Target, a HEPN domain-containing protein from unclassified Smithella: MEAHVEYWLTQSDNDLPVAESMLGNGHYTWCLFIGHLVLEKLFKAIYVREHQKIAPRIHDLVKLAKSTSLNLSDEQLVFLSEVSDFSMEGRYPDEKNQFARKCDKQFAMDYLRRIKEMRSWLRKQIEK

Starting design, a 65-residue minibinder: KTKEELEEAVAIYGQFILNLLSQIKIIEENADDPDDESANEEVKFWKNILREFLKVYLEAVKEAQ

The predicted pose of the binder on its target:
Amino acid sequence: MEAHVEYWLTQSDNDLPVAESMLGNGHYTWCLFIGHLVLEKLFKAIYVREHQKIAPRIHDLVKLAKSTSLNLSDEQLVFLSEVSDFSMEGRYPDEKNQFARKCDKQFAMDYLRRIKEMRSWLRKQIEK
Amino acid sequence: KTKEELEEAVAIYGQFILNLLSQIKIIEENADDPDDESANEEVKFWKNILREFLKVYLEAVKEAQ
Repeated sequence: MEAHVEYWLTQSDNDLPVAESMLGNGHYTWCLFIGHLVLEKLFKAIYVREHQKIAPRIHDLVKLAKSTSLNLSDEQLVFLSEVSDFSMEGRYPDEKNQFARKCDKQFAMDYLRRIKEMRSWLRKQIEK
Repeated sequence: KTKEELEEAVAIYGQFILNLLSQIKIIEENADDPDDESANEEVKFWKNILREFLKVYLEAVKEAQ
């Protein structure tokens, strides 16, 4: 199972530069979707380390966080709920259009910065 | 954007495609059998993401030429 932990950590690390490239190239919704994957994969790494089982097939960050032993604040859980909404897979076209209009450069920059802060916090928990 | 910047973007986007393919492979390797509905739905999820991202990738390739 340790190889699976390293897999999720490596995949998370590989996705962050992709999210940054999306931001720099004007793909703001992709930036935040891939930023969501960065956190998803970190939670999956923690799950595998704690349970010694393959990671659950879950994309909701709040559900993933609650499957770990991490003690998250209400503020952290609210943030994870917001970031979970950046996945538009299976959404109706009008919902996707509304999000795309809201998700401008400044919105994406702000949320990516906050995703990186959460990532740093999670990595400290993993390294304990 | 310069040609070098466009080529860098293409390389980075290609890495994400490889990550998506690796994700699909792992789900298929961990499935109990071909009728595992949960694994099949998860593969659909990542394949839909791959399909949509390929549009971004191909546009970047075209711009770099």

All structures and binding outcomes here are computed predictions, not laboratory measurements.

## Mutant 1

Q: Does the E42I/F45L mutant show enhanced predicted affinity over the starting design, our baseline?

A: No, it is greatly diminished. Binder Glu42 hydrogen-bonds to target His59, and binder Phe45 rests against target His59 and Glu89. Ile42 keeps only a contact with target Arg57, while Leu45 turns to target Arg91. Losing both links to His59 is a plausible cause, though neither mutation is isolated.

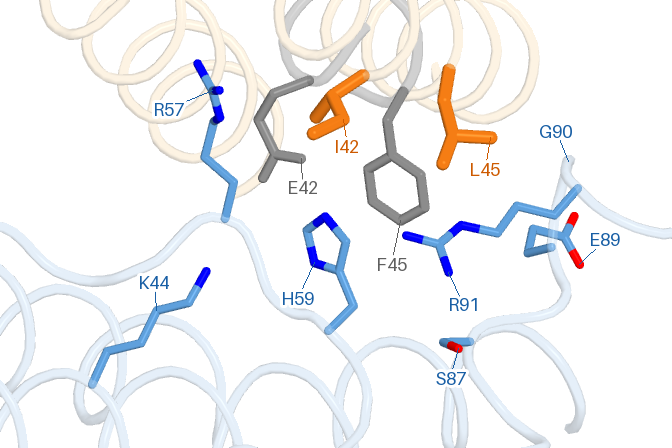
E42I and F45L near target Arg57, His59, Glu89 and Arg91, with old side chains in gray, new ones in orange and target residues in blue. Here and below, any dashes link polar atoms that lie close in one sampled model; a bond that most other predictions lack is treated as absent in the text.

## Mutant 2

Q: Does K1E/A39R/V56L leave the binder's predicted affinity intact?

A: No, it drops. Binder Lys1 hydrogen-bonds to target Asn25, whereas Glu1 finds no lasting partner. Binder Arg39 lies against target Arg57, possibly an unfavorable pairing of positive charges, and binder Leu56 keeps valine's contacts. Binder Gln23 also lets go of target Tyr7 and Trp8.

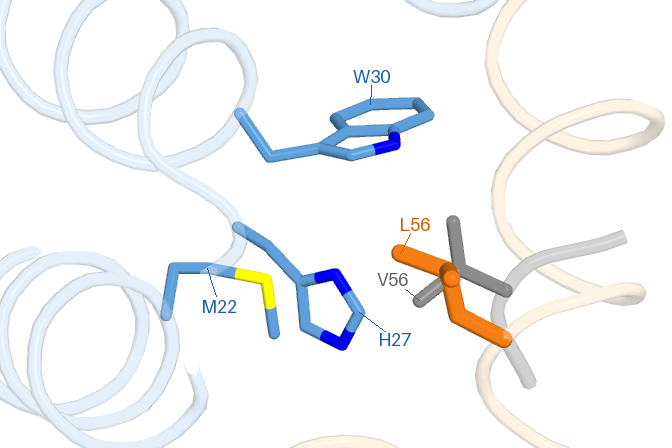
V56L beside target Met22, His27 and Trp30.

## Mutant 3

Q: Determine whether predicted binding rises after N19D/I49V.

A: No, it stays flat. Binder Asn19 hydrogen-bonds to target Asp15, and Asp19 replaces that bond with a close approach of two negative charges. Binder Val49 still reaches target Trp30 and Phe33. The contacts do not explain why the expected repulsion has no evident cost.

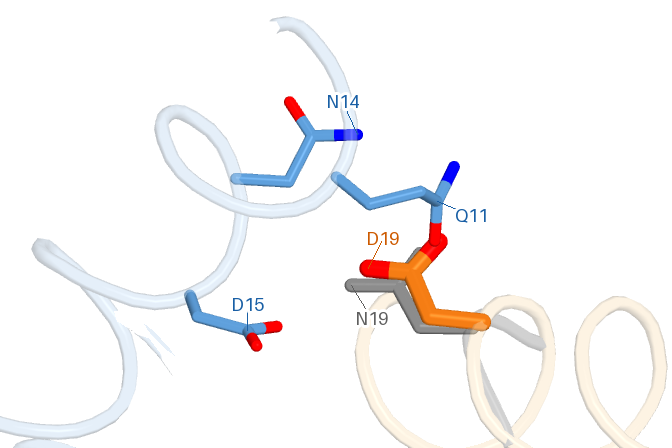
N19D near target Gln11, Asn14 and Asp15.

## Mutant 4

Q: Does the F16W/N30W/F45T mutant show enhanced modelled affinity over the baseline?

A: No, it is comparable. Binder Trp16 keeps phenylalanine's nonpolar partners and hydrogen-bonds to target Asp15. The binder's new Trp30 trades target Ile54 for His4, Tyr7 and Trp8. However, binder Thr45 loses touch with the target, and binder Asn19, Ser22 and Gln23 lose their original hydrogen bonds, although Gln23 finds target Lys41. Gains and losses may cancel.

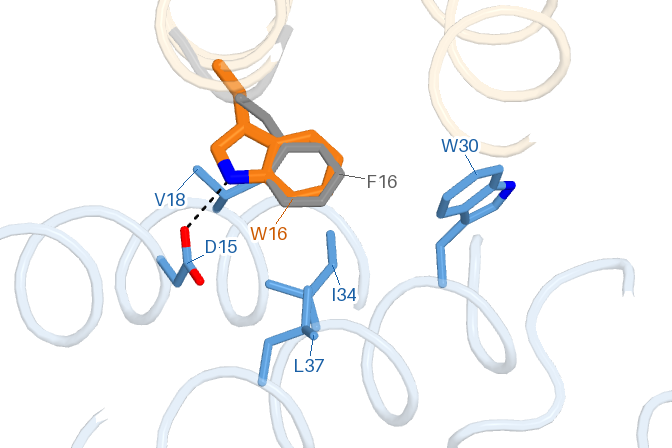
F16W among target Asp15, Val18, Ile34 and Leu37.

## Mutant 5

Q: Does F45Y/F53Y leave predicted affinity intact?

A: Yes, it is intact. Binder Tyr45 still meets target His59 and Glu89, and binder Tyr53 still meets target Met22 and Trp30. Tyrosine retains the aromatic ring, and both sites appear to have room for its hydroxyl.

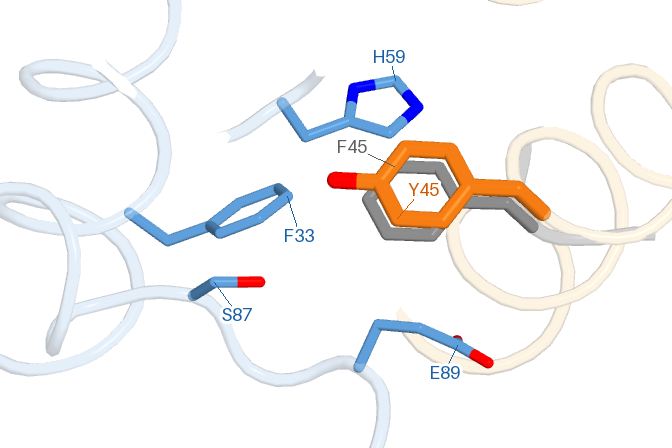
F45Y beside target Phe33, His59 and Glu89.

## Mutant 6

Q: Determine whether computed binding rises after K1E/A31Y.

A: No, it falls. Binder Tyr31 leans on target Arg57, which alanine only grazes, but binder Glu1 gives up lysine's hydrogen bond to target Asn25. Both mutants with K1E fare worse, which suggests, without proving, that Lys1 is useful.

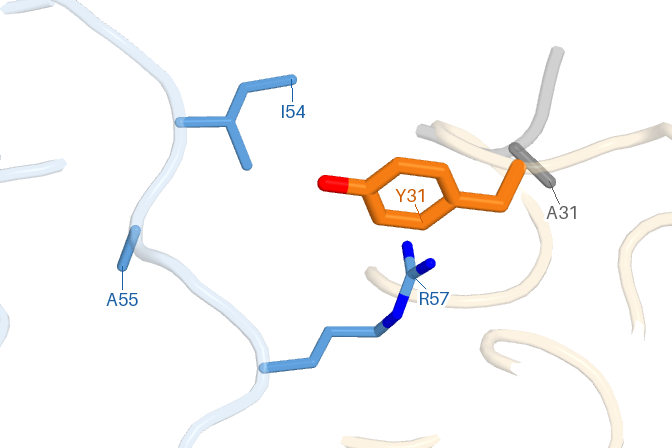
A31Y near target Ile54, Ala55 and Arg57.

## Mutant 7

Q: Does the N30R/E52K mutant show enhanced predicted affinity over the baseline?

A: No, it is comparable. Binder Lys52 stays against target Trp30 and adds a salt bridge to target Glu89, but also sits near the positive target Lys96. Binder Arg30 only brushes target Ile54, which asparagine contacts, and hydrogen bonds to target Tyr7 and Asp15 disappear. These costs may offset the salt bridge.

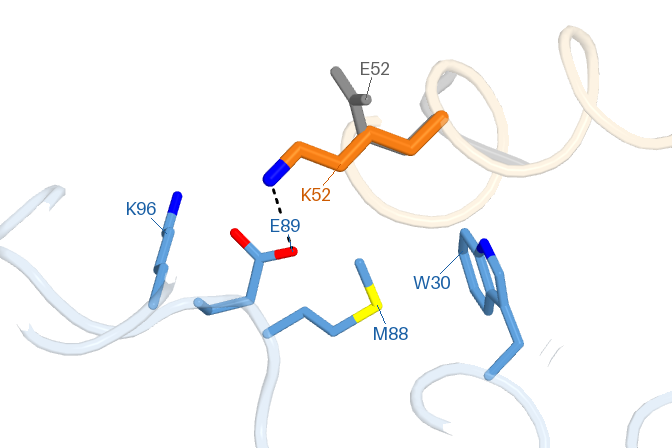
E52K with target Trp30, Glu89 and Lys96.

## Mutant 8

Q: Does K1F/F16W/A39F leave modelled affinity intact?

A: No, it drops sharply. Binder Phe1 touches target Gly24 and Asn25 without lysine's hydrogen bond, and binder Phe39 settles against target Arg57. Binder Trp16 again bonds to target Asp15 but now loses target Leu37. Binder Asn19 and Ser22 lose hydrogen bonds in both F16W mutants, so the larger ring may disturb its helix. Since mutant 4 holds level, F16W alone is an incomplete explanation.

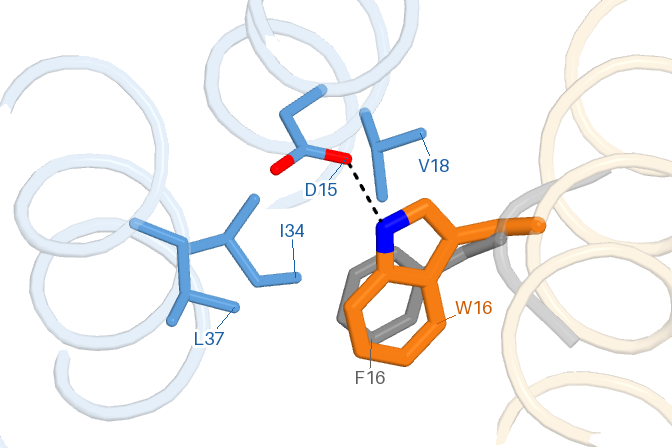
F16W with target Asp15, Val18, Ile34 and Leu37.

## Mutant 9

Q: Does predicted binding rise after S38L/F45M/E52T?

A: No, it falls. Binder Leu38 stays at the fringe of the interface, and binder Thr52 keeps the contact with target Trp30. Binder Met45 leaves target His59 and Glu89 for Arg91, as leucine does in mutant 1. A flat ring may fit beside His59 better than an aliphatic chain.

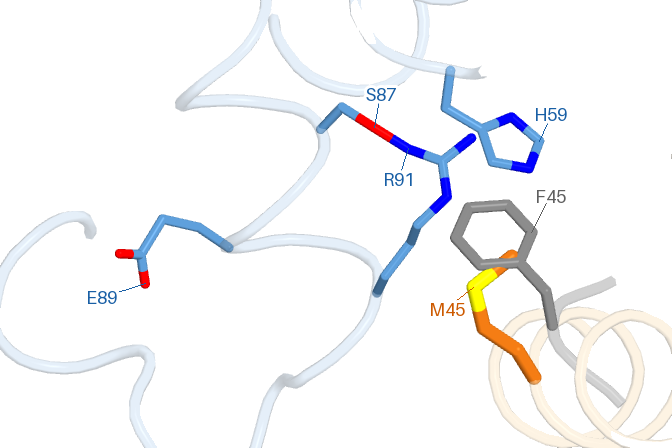
F45M near target His59, Glu89 and Arg91.

## Mutant 10

Q: Does the K1Y/Y13H/S38A mutant show enhanced computed affinity over the baseline?

A: No, it is much diminished. Binder Lys1 and Tyr13 both hydrogen-bond to target Asn25. Tyr1 makes no stable contact and the shorter His13 keeps only target Met22, while binder Ala38 remains peripheral. Releasing Asn25 probably contributes, as may a lost bond between binder Gln23 and target Tyr7.

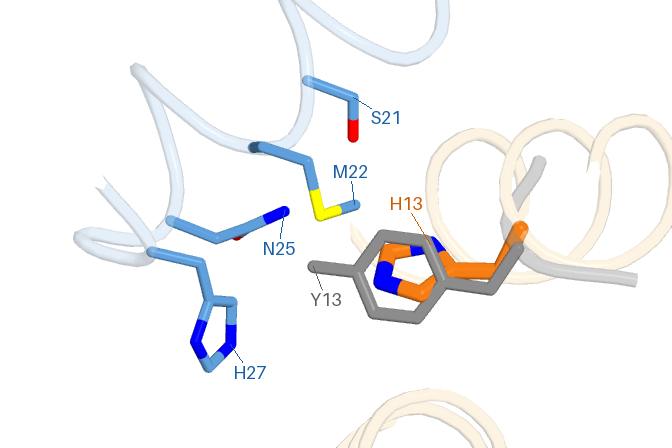
Y13H beside target Ser21, Met22, Asn25 and His27.

## Mutant 11

Q: Does I12M/N19F/D36L leave predicted affinity intact?

A: No, it drops, and the binder shifts on the target. Binder Phe19 exchanges a hydrogen bond to target Asp15 for the nonpolar patch of target Val18, Ile34 and Leu37, which binder Phe16 occupies in the baseline. Binder Met12 slides from target Val18 and Ser21 to Met22, Asn25 and His27, and the hydrogen bonds to Asn25 break. Binder Leu36 cannot keep aspartate's salt bridge to target Arg57. The new nonpolar contacts apparently do not repay the polar losses.

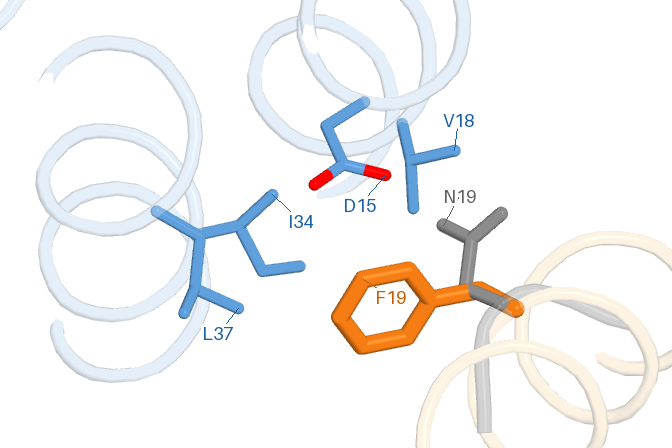
N19F near target Asp15, Val18, Ile34 and Leu37, with the old binder laid onto the new pose.

## Mutant 12

Q: Determine whether modelled binding rises after Y13M/W46A.

A: No, it falls. Binder Met13 keeps target Met22 but lacks tyrosine's hydroxyl for bonding to target Asn25. Binder Ala46 cannot reach target Leu37 and His59 as tryptophan does, and binder Lys1, Asn19 and Ser22 lose hydrogen bonds. Space left by the large ring may loosen the interface.

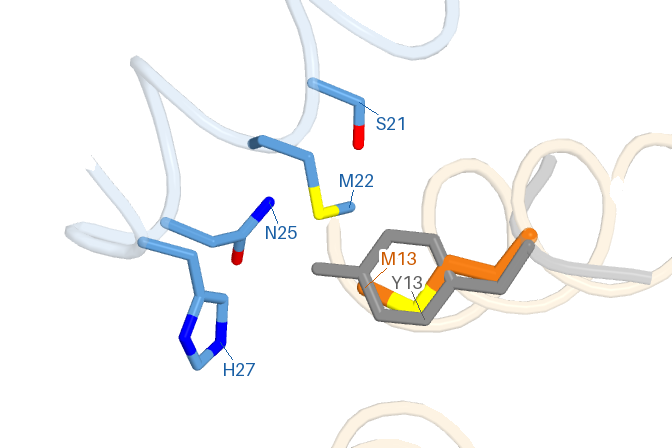
Y13M near target Met22, Asn25 and His27.

## Mutant 13

Q: Does the A39L/F53L/V56A mutant show enhanced predicted affinity over the baseline?

A: No, it is greatly diminished. Binder Phe53 and Val56 together cover target Met22, His27 and Trp30. Leu53 reaches only Trp30, Ala56 loses contact, and hydrogen bonds to target Asn25 and Asp15 vanish. Uncovering this patch probably outweighs the new contact between binder Leu39 and target Arg57. The starting design remains the baseline.

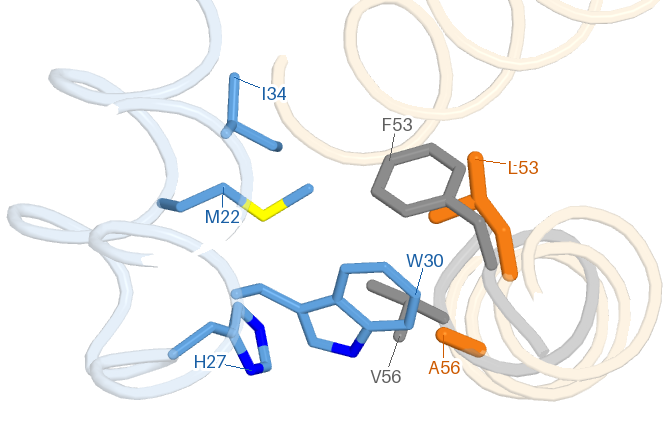
F53L and V56A facing target Met22, His27 and Trp30.

## Mutant 14

Q: Does Q23D/W46H leave predicted affinity intact?

A: No, it actually increases, and this mutant becomes the baseline. Binder Gln23 hydrogen-bonds to target Tyr7 and touches target Trp8. Asp23 bonds to target Tyr7 and Gln11, and its negative charge forms a salt bridge with target Lys41. Binder His46 gives up target Leu37 and only skims target His59. The polar network is the likelier source of the gain, though the mutations are not tested separately.

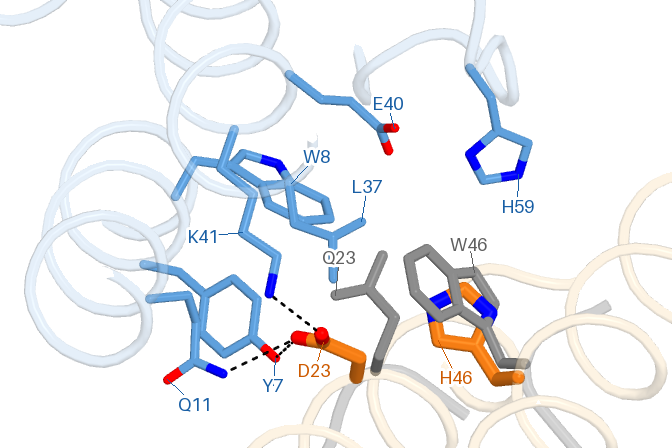
Q23D and W46H with target Tyr7, Gln11, Leu37, Lys41 and His59.

## Mutant 15

Q: Determine whether computed binding rises after I26F/I27T/F45W.

A: Yes, it rises, and all three mutations join the baseline. Binder Ile26 touches only target Tyr7, whereas Phe26 also reaches target His4 and Trp8. Binder Phe45, which in mutant 14 meets target Phe33 and His59, becomes a tryptophan that adds target Leu37 and a hydrogen bond to target Glu89. Binder Thr27 stays marginal, while binder Asn30 trades target Ile54 for hydrogen bonds to target His4 and Arg57. Both larger side chains plausibly help, with Trp45 perhaps using room freed by W46H.

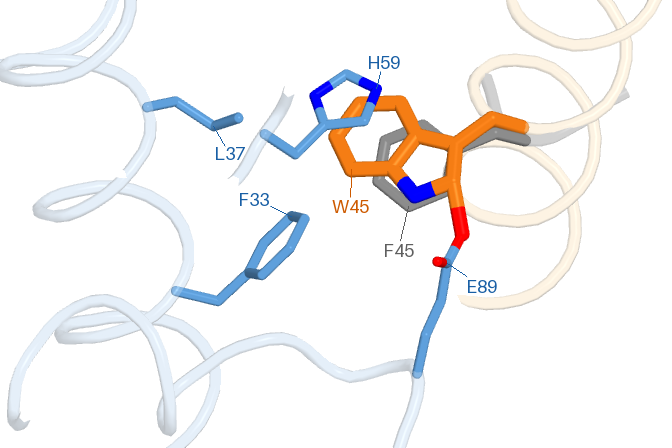
F45W among target Phe33, Leu37, His59 and Glu89.

## Mutant 16

Q: Does the D23E/V56Y mutant show enhanced predicted affinity over the baseline?

A: No, it is diminished. Binder Glu23 keeps the salt bridge to target Lys41, but retains only the backbone hydrogen bond with target Tyr7 and brings its charge near target Asp15. Binder Tyr56 adds target Met22 and a hydrogen bond to target Trp30. Glutamate's extra length seems the likelier problem, although a cost from the bulky tyrosine cannot be excluded.

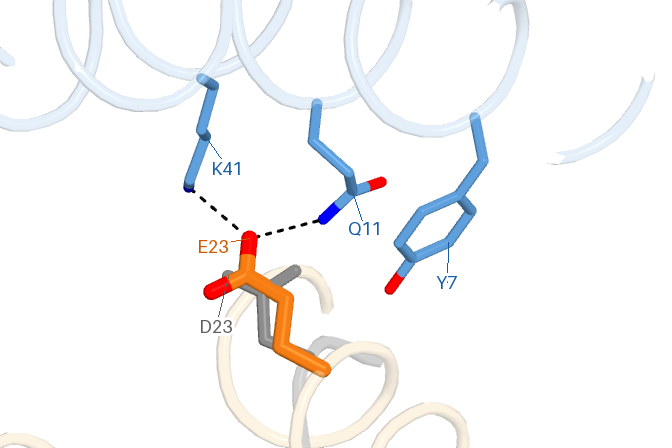
D23E beside target Tyr7, Gln11 and Lys41.

## Mutant 17

Q: Does I49V/E52S/V56I leave modelled affinity intact?

A: Yes, it is intact, and the baseline stands. All three binder positions still touch target Trp30, with Val49 also keeping target Phe33 and Ile56 keeping target His27. This patch seems to tolerate modest changes in size, and to have little need for a charge at binder position 52.

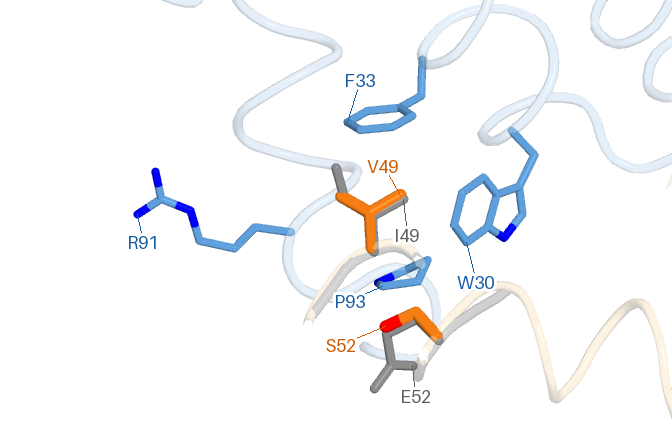
I49V and E52S near target Trp30 and Phe33.

## Mutant 18

Q: Does predicted binding rise after Y13M/S22N?

A: No, it stays flat. Binder Met13 keeps target Met22 but loses target His27 and Asn25, and binder Asn22 retains only the backbone hydrogen bond with target Tyr7. A new bond from binder Ser38 to target Arg57 may compensate. Tolerance of Y13M here hints that W46A matters more in mutant 12, although the baselines differ.

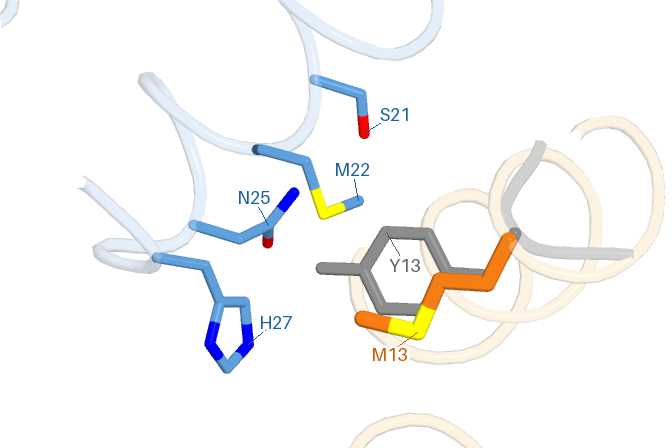
Y13M beside target Ser21, Met22, Asn25 and His27.

## What the predictions favor

The best design overall is mutant 15, carrying Q23D, I26F, I27T, F45W and W46H: KTKEELEEAVAIYGQFILNLLSDIKFTEENADDPDDESANEEVKWHKNILREFLKVYLEAVKEAQ

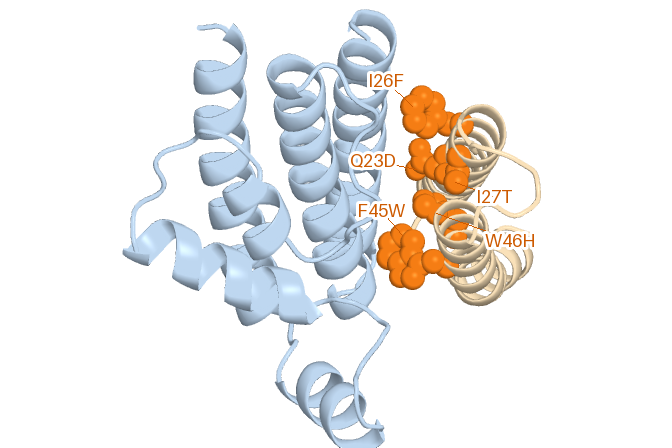
The final complex, with the target in pale blue, the binder in pale orange and side chains that differ from the start as orange spheres.

The final interface is confidently predicted, but mutations always come in groups, so preferences at single positions are inferences. On the binder's first helix, the predictions favor a short acidic side chain at 23 for target Tyr7, Gln11 and Lys41, and an aromatic ring at 26 for target His4, Tyr7 and Trp8. Binder Phe16 covers target Val18, Ile34 and Leu37, with a small polar neighbor at binder position 19.

On the second helix, they favor an aromatic residue at 45, particularly tryptophan alongside histidine at 46, spanning target Phe33, Leu37, His59 and Glu89. Binder positions 49, 53 and 56 suit hydrophobic side chains around target Trp30: valine or isoleucine at 49 and 56, and phenylalanine or tyrosine at 53. In the loops, binder Lys1 and Asp36 appear worth keeping for target Asn25 and Arg57, respectively.

The predictions disfavor designs that replace binder Lys1, put leucine or methionine at 45, cut 46 down to alanine, shrink 53 and 56 together, place phenylalanine at 19 or lengthen the acid at 23.